Supplementary Note: Sequential variants of a 64-residue minibinder against C signal from Rhodobacterales

The target was C signal from Rhodobacterales, possibly a single domain of the full protein: MKHALIIGTSGGIGAALADHLAANHDVTRLSRSETGLDVTDEASVQAALADIAPVDIAFVATGILMPDGERPEKSLDAVTAANMARTFAVNAIGPALALKHLSPNLTDTGRVGVLTARVGSIGDNRMGGWYSYRAAKAAANQITHGAAIEIGRRRKQTVVVALHPGTVETAFTEGYTAPKVDAATSAANLIDVLTTLTPEDTGGFFDYAGKRIEW
The starting minibinder was: MSIEEKAREIIRSFKNFQDLQQFMEDLFEAAYMDEDEEESEEMDELLDAMFDLVMSDDFKDLFR

The two are predicted to dock like this:
């Protein structure tokens, strides 16, 4: 049976990804709450991944929006070094350490989706703000892209991509509430995208519908 | 329904905080992509209300 690795299964989309893949994969679930994984601590990441079976599909679904309970910055005046450092530790360094330690066990046709965010796109950024979150997600995009290049040199049939999850459908037609997409639907969309991509797509950035996002 | 009442209703519809945070990120993106200024302002006001509630004593234990 194929092996799926989900890093970040405490709840939400990570848990839904693991649940969906369990239908036809052996699933390894890693998170702080379930297994004590701290993605900001390399010894923790190394220990969690040291003896895993070969990985056919993986998702890195870690991240925080509100470090220490603080909202994303609306202006430069709200930026603090401490908040930015905490955001980078989880949202950029965490994925880097996850990719570093999972990659030796990735199969020759293995696939990895790193959940980043459209707001991390520099090319699509018209509005500014959210300085720490946007910057850390842009760093995660760069890290994912670089990892795809390195892994692809030796394993030419692998796919390593950044993915934007989406949980909001568009309907603001009544002007007050957006319907939400449940986590199971979002997970199914992300899995379909990752499994449909080809090795020629490695190192790219895609949304939940399989459309390419500007860096 | 007031913006605050809508925010409370939306927050209560989530089973966990991570899903709520993902929704708030997506709402931010939707508000800034919407070309209708009234809709964009309403979404921004909704998002601000949601952050205020999530940070408040009333809601900080909701998912805990």
């Amino acid at each position: 049976m194929k092996h799926a690795l989900i890093i970040g299964t405490s709840g939400g989309i990570g848990a839904a990804l693991a649940d969906h893949l369990a239908a036809n994969h052996d699933v390894t679930r890693l998170s702080r709450s379930e297994t004590g994984l701290d993605v900001t601590d390399e010894a923790s990441v190394q220990a969690a991944l040291a003896d895993i079976a070969p990985v056919d599909i993986a998702f890195v679904a870690t991240g925080i929006l509100m470090p220490d309970g603080e909202r994303p910055e609306k202006s430069l005046d709200a930026v603090t070094a401490a908040n930015m450092a905490r955001t980078f530790a989880v949202n950029a360094i965490g994925p880097a350490l996850a990719l570093k330690h999972l990659s030796p066990n990735l199969t020759d046709t293995g696939r990895v989706g790193v959940l980043t965010a459209r707001v991390g796109s520099i090319g699509d950024n018209r509005m500014g703000g959210w300085y720490s979150y946007r910057a850390a997600k842009a760093a995660a995009n760069q890290i994912t892209h670089g990892a795809a290049i390195e892994i692809g040199r030796r394993r030419k049939q692998t796919v390593v991509v950044a993915l934007h999850p989406g949980t909001v459908e568009t309907a603001f037609t009544e002007g007050y509430t957006a319907p939400k997409v449940d986590a199971a639907t979002s997970a199914a969309n992300l899995i379909d995208v990752l499994t449909t991509l080809t090795p020629e797509d490695t190192g790219g950035f895609f949304d939940y519908a399989g459309k390419r996002i500007e860096w | 329904m007031s913006i605050e009442e809508k925010a409370r209703e939306i927050i209560r519809s989530f089973k966990n905080f991570q899903d709520l945070q993902q929704f708030m990120e997506d709402l931010f993106e939707a508000a800034y992509m919407d070309e209708d200024e009234e809709e964009s302002e309403e979404m921004d006001e909704l998002l601000d209300a949601m952050f205020d509630l999530v940070m408040s004593d009333d809601f900080k234990d909701l998912f805990r």
Every structure and every effect on binding described here was computed, and none was measured.

The first variant carried Gln21Ala and Leu27Ile, both in helix 2, and predicted binding was greatly reduced. In the working design, Gln21 lay against the target's Leu65 and hydrogen-bonded to the backbone of Met66, while Leu27 touched Phe172. The model could not place the variant reliably, so its new contacts are unknown. Alanine's lack of a polar group may have contributed, but the two mutations were not separated.

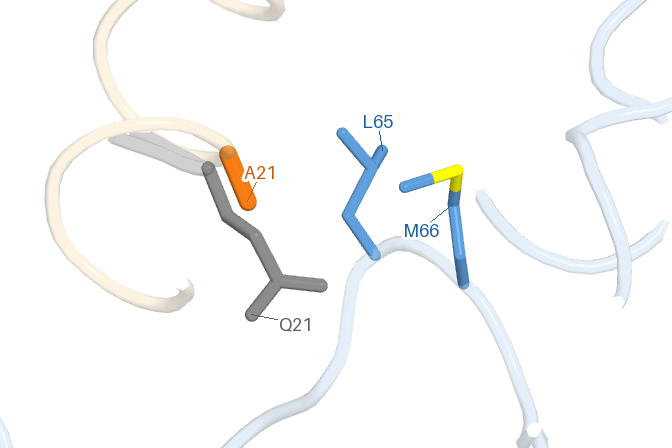
Close-up of Gln21Ala, with the old side chain in gray, the new one in orange and target residues Leu65 and Met66 in blue. In every panel, a dashed line is a polar contact in that particular model; a bond that most other predictions lack is treated as absent in the text.

The next variant combined Phe14Leu, in the loop after helix 1, with Asp19Tyr in helix 2; it was less likely to bind, by the model. Phe14 had rested on the target's Lys180, and Leu14 held no lasting contact. Tyr19 still touched Gly12, as Asp19 had. Elsewhere, Gln22 lost Thr167, Phe23 lost Lys180 and Asp26 lost a hydrogen bond to Thr167. Leucine's smaller, non-aromatic side chain may explain the lost Lys180 contact, though not necessarily the whole result.

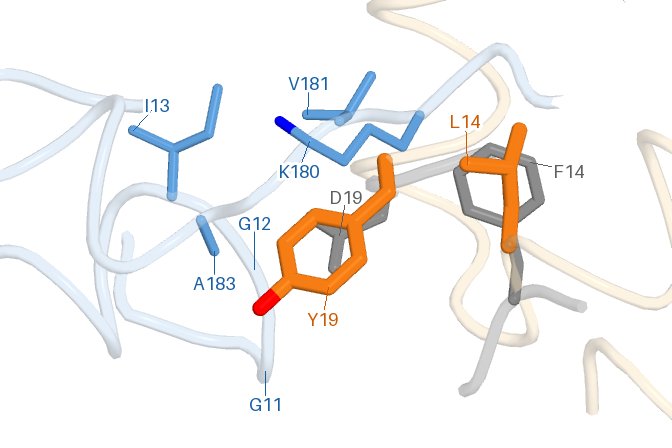
Close-up of Asp19Tyr and Phe14Leu, with target residues Gly11, Gly12, Ile13, Lys180, Val181 and Ala183.

Met43Glu, in helix 3, was then tried alone, and the modelled interaction became much weaker. Met43 had packed against the target's Phe172; with glutamate there, no dependable pose emerged. A likely reason is that a charged side chain is a poor partner for a nonpolar aromatic ring.

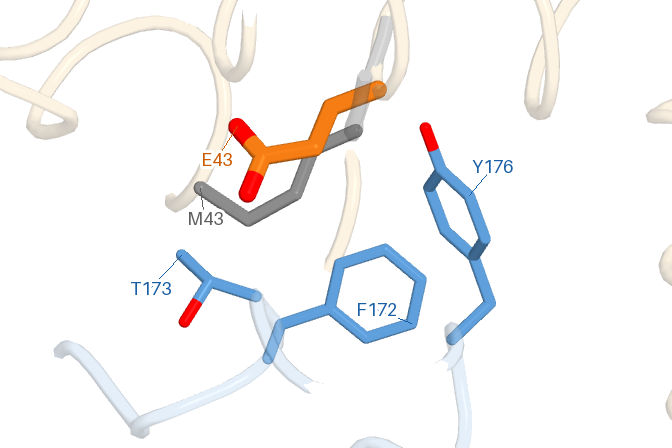
Close-up of Met43Glu, with target residues Phe172, Thr173 and Tyr176.

Leu47Tyr, also in helix 3, brought a large predicted loss. Leu47 had made only marginal contact with the target's Trp130, and the variant could not be placed with confidence. Tyrosine is larger and more polar than leucine, so it may have been hard to accommodate, but without a reliable pose this remains a guess.

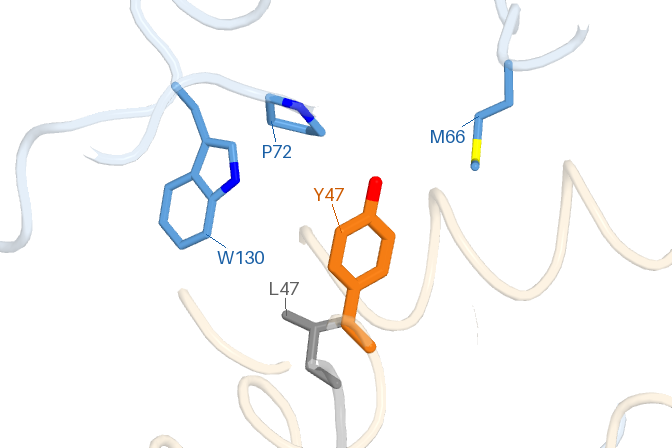
Close-up of Leu47Tyr, with target residues Met66, Pro72 and Trp130.

Met43Ile and Leu46Phe were paired in helix 3, and predicted binding was essentially unchanged, so neither was carried forward. Ile43 kept the contact with the target's Phe172, and Phe46 reached Phe172 and Tyr176, where Leu46 had made no lasting contact. Meanwhile Asp19 lost Gly12 and Phe23 lost Lys180. These gains and losses may have offset one another.

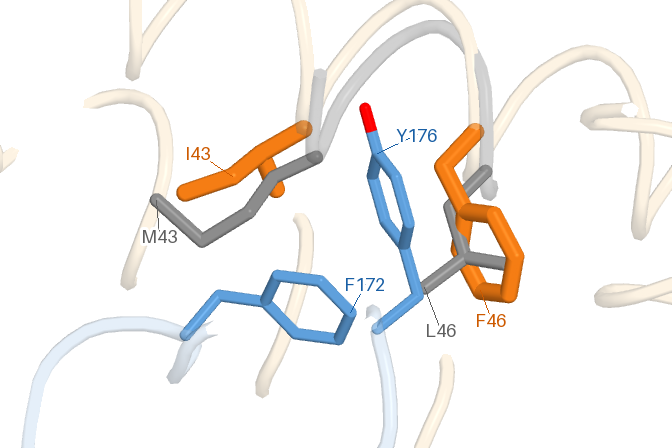
Close-up of Met43Ile and Leu46Phe, with target residues Phe172 and Tyr176.

Asn16His, in the loop before helix 2, and Glu29Arg, within that helix, gave a predicted gain together and entered the working design. His16 settled against the target's Gly12, which Asn16 had only grazed. Glu29 had formed a salt bridge with Arg118; Arg29 still lay against Arg118, but now with like charges close together. Phe28 gained Met127 and Leu46 gained Tyr176, while Gln22, Phe23 and Asp26 each lost a contact. The contacts do not explain the improvement, nor show which mutation mattered.

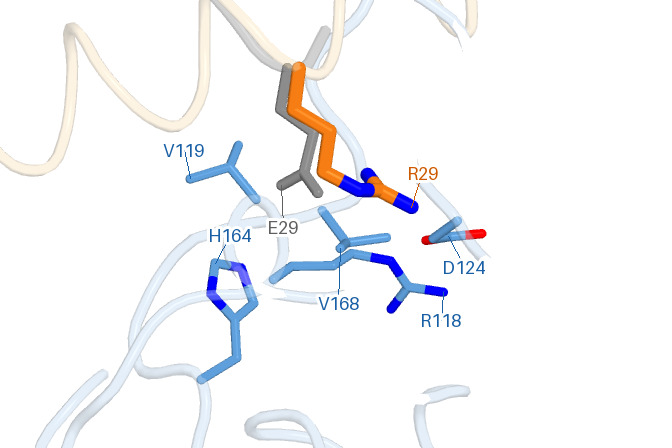
Close-up of Glu29Arg, with target residues Arg118, Val119, Asp124, His164 and Val168.

Met33Gln, in helix 2, left predicted binding about where it was, and the working design stayed as it was. Neither side chain held a lasting contact with the target, which fits the small effect. Phe14 and Phe23 both gained contact with the target's Val181, without a discernible benefit.

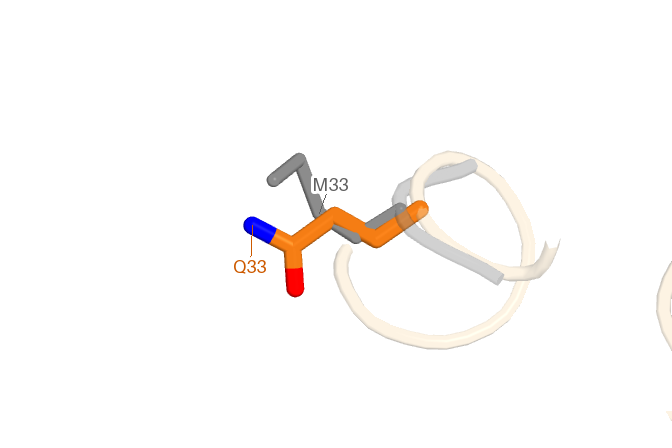
Close-up of Met33Gln, with no target residue near enough to be drawn.

Arg29Glu, restoring the original residue in helix 2, was joined by Met55Gln in helix 3, and the variant was much less likely to bind, by the model. Glu29 still touched the target's Arg118, but the original salt bridge did not return. Met55 had packed on Met66 and Arg71; Gln55 instead hydrogen-bonded to the backbone of Gly69. Exchanging a nonpolar side chain for a polar one may have cost packing at position 55, but the pair leaves the blame unassigned.

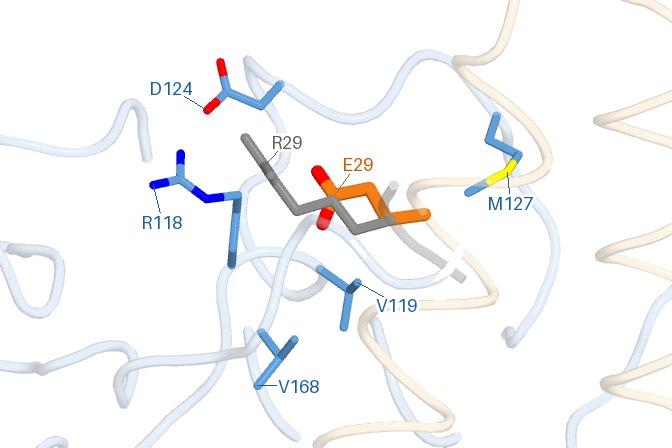
Close-up of Arg29Glu, with target residues Arg118, Val119, Asp124, Met127 and Val168.

Gln21Asn, tested alone in helix 2, sharply reduced predicted binding. Gln21 had hydrogen-bonded to the backbone of the target's Leu65 and Met66 while resting on Leu65. Asn21 kept only the Leu65 packing, probably because its side chain is shorter. New contacts from Phe17 to Met66 and from Arg29 to Val119 did not compensate, and Leu27 lost Phe172.

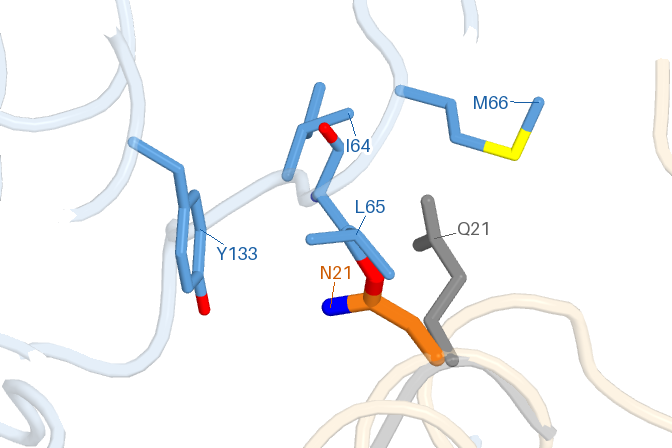
Close-up of Gln21Asn, with target residues Ile64, Leu65, Met66 and Tyr133.

Phe51Trp, in helix 3, made the modelled interaction far weaker. Phe51 had been packed among the target's Leu65, Met66, Arg71, Pro72 and Trp130. The variant had no trustworthy pose, but tryptophan's greater size may have been too much for a site already filled by phenylalanine.

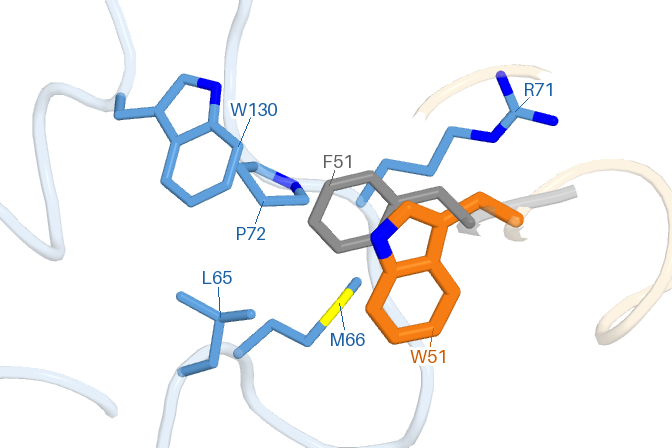
Close-up of Phe51Trp, with target residues Leu65, Met66, Arg71, Pro72 and Trp130.

Gln22Trp, in helix 2, improved predicted binding on its own and was carried forward. Gln22 had touched only the target's Gly166. Trp22 packed on Ile13, Leu115 and Pro165, and its backbone hydrogen-bonded to Thr167. The large aromatic side chain probably suited these nonpolar neighbors. Asp26 also gained a hydrogen bond to His164, while Glu25 lost one to Tyr133 and Leu27 lost Phe172.

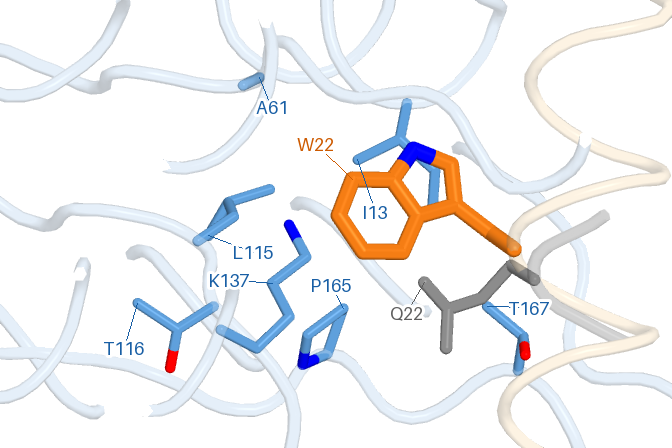
Close-up of Gln22Trp, with target residues Ile13, Ala61, Leu115, Thr116, Lys137, Pro165 and Thr167.

Gln21Glu and Met33Gln, both in helix 2, produced a predicted gain as a pair and joined the working design. Glu21 preserved the hydrogen bonds to the backbone of the target's Leu65 and Met66, kept its packing on Leu65 and added Ile64. Gln33 touched Arg118, just as Met33 had. Met33Gln had made little difference in an earlier background, so Gln21Glu may be the larger contributor, but it was not tested alone.

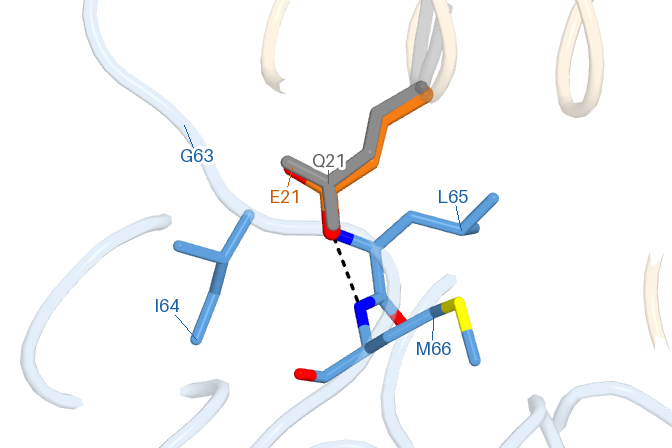
Close-up of Gln21Glu, with target residues Gly63, Ile64, Leu65 and Met66.

With Phe23Tyr and Tyr32Glu, two further helix 2 mutations, the variant was more likely to bind, by the model, and both were kept. Tyr23 retained the packing on the target's Val168 and Lys180 and added a hydrogen bond to the backbone of Ala178. Tyr32 had packed only on Met127; Glu32 packed on Arg126 and Met127, hydrogen-bonded to their backbone and formed a salt bridge with Arg134. Glutamate's negative charge suits that arginine, though the pair's gain cannot be divided.

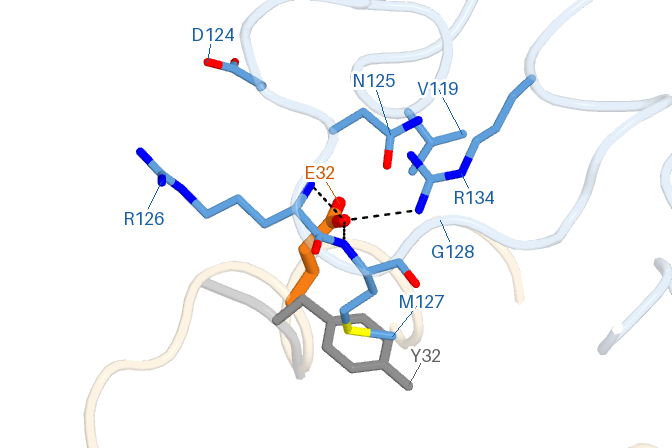
Close-up of Tyr32Glu, with target residues Val119, Asp124, Asn125, Arg126, Met127, Gly128 and Arg134.

Glu32Tyr, a return to the earlier residue in helix 2, was combined with Phe51Trp in helix 3, and a large predicted loss followed. Tyr32 kept Met127 but gave up the salt bridge and the contacts with Arg126. Trp51 held the target's Leu65, Arg71 and Pro72 and gained Glu70, but lost Met66 and Trp130; Val54 and Met55 lost Met66 too. Tryptophan's size may again have disturbed the packing, although both mutations could have contributed.

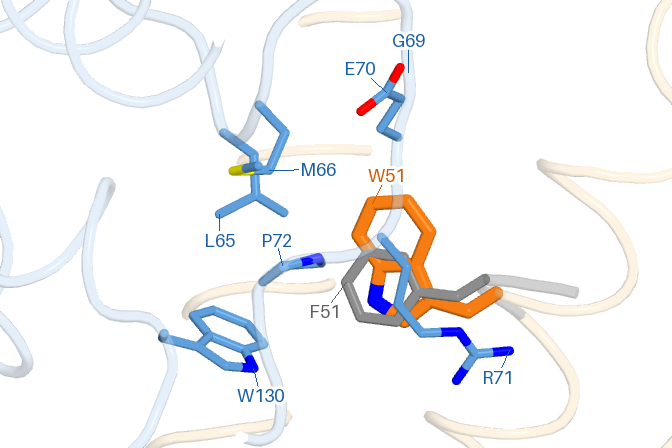
Close-up of Phe51Trp, with target residues Leu65, Met66, Gly69, Glu70, Arg71, Pro72 and Trp130.

Glu32Pro, in helix 2, and Leu46Ile, in helix 3, left the modelled interaction much weaker. Pro32 had no lasting contact, so the salt bridge with the target's Arg134 and the interactions with Arg126 and Met127 all vanished. Leu46 had only skimmed Ala178, and Ile46 held nothing. Loss of the charged side chain at position 32 is a plausible cause, but the mutations were not tested apart.

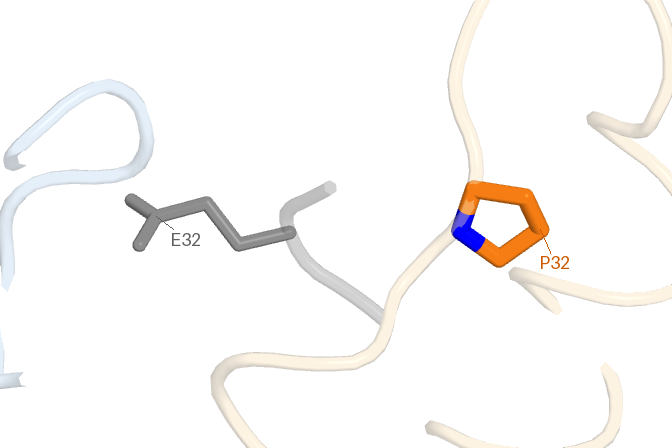
Close-up of Glu32Pro, with the old binder laid onto the new pose and no target residue near enough to be drawn.

Asp48Trp and Phe51Trp, both in helix 3, were introduced together, and predicted binding fell steeply. Asp48 had formed salt bridges with the target's Arg71 and Lys74; Trp48 merely packed on Lys74. Trp51 again lost Met66 and Trp130 while gaining Glu70. Asp52 picked up a salt bridge with Arg71, which evidently was not enough. Removing a negative charge beside two positive ones probably hurt, but its share is unknown.

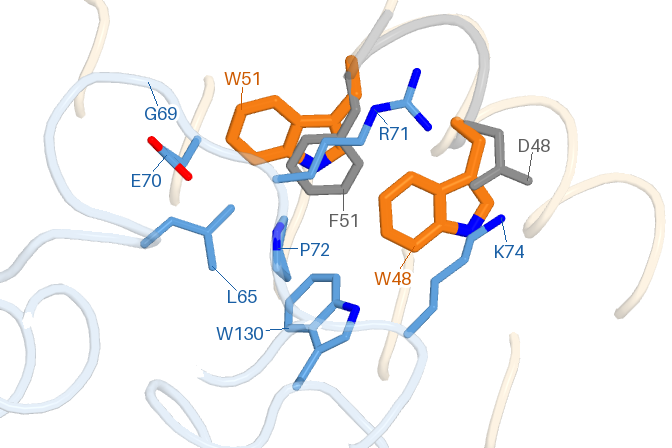
Close-up of Phe51Trp and Asp48Trp, with target residues Leu65, Gly69, Glu70, Arg71, Pro72, Lys74 and Trp130.

Tyr23Asp and Glu25Ile, both in helix 2, together made binding far less likely, by the model. Tyr23 had packed on the target's Val168 and Lys180 and hydrogen-bonded to the backbone of Ala178; Asp23 offered only a hydrogen bond to Thr167. Ile25 kept Val119, Trp130 and Tyr133 but lost Ala117. The loss of an aromatic side chain at position 23 may have mattered most, though this pair cannot prove it.

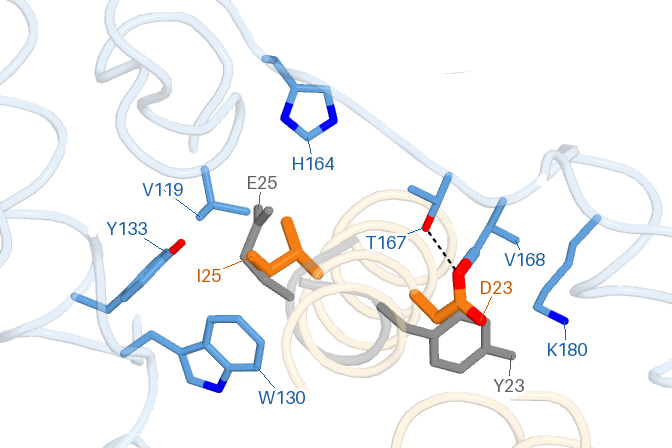
Close-up of Glu25Ile and Tyr23Asp, with target residues Val119, Trp130, Tyr133, His164, Thr167, Val168 and Lys180.

The best design overall was therefore the working design that already held Tyr23 and Glu32. It differed from the start by Asn16His, Gln21Glu, Gln22Trp, Phe23Tyr, Glu29Arg, Tyr32Glu and Met33Gln, and its predicted binding was far better than that of the starting design: MSIEEKAREIIRSFKHFQDLEWYMEDLFRAAEQDEDEEESEEMDELLDAMFDLVMSDDFKDLFR

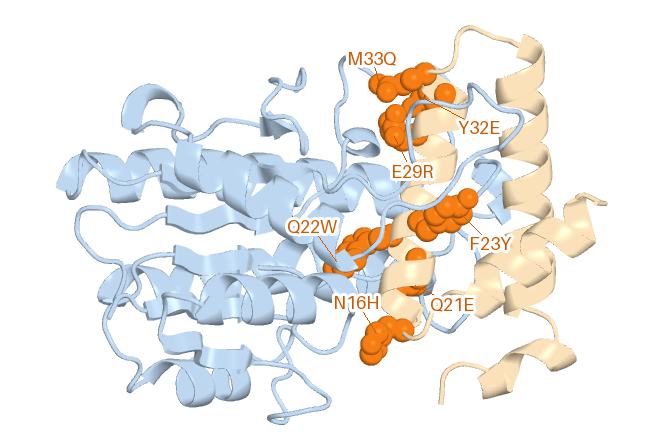
The whole final complex, with the target in pale blue, the binder in pale orange and the side chains that differ from the start as orange spheres.

Taken together, the predictions favor a binder that matches several distinct surfaces of this target. Position 21 needs a side chain long enough to hydrogen-bond to the backbone of Leu65 and Met66: glutamine and glutamate kept those bonds, whereas asparagine lost them. Position 22 favors tryptophan against Ile13, Leu115 and Pro165. An aromatic residue suits position 23, beside Val168 and Lys180. In helix 3, phenylalanine at 51 is preferred among Leu65, Met66, Arg71, Pro72 and Trp130; tryptophan there accompanied a large loss every time, including once alone. Position 43 should stay nonpolar against Phe172, and leucine is safer than tyrosine at 47. Acidic residues appear useful at 32, facing Arg134, and at 48, facing Arg71 and Lys74, though the evidence at both comes from paired mutations. Arginine at 29 belonged to a favorable pair despite lying near the target's Arg118, so like charge alone is not a reliable veto. Things to avoid are charge against Phe172, shortened side chains at 21 and extra bulk at 51.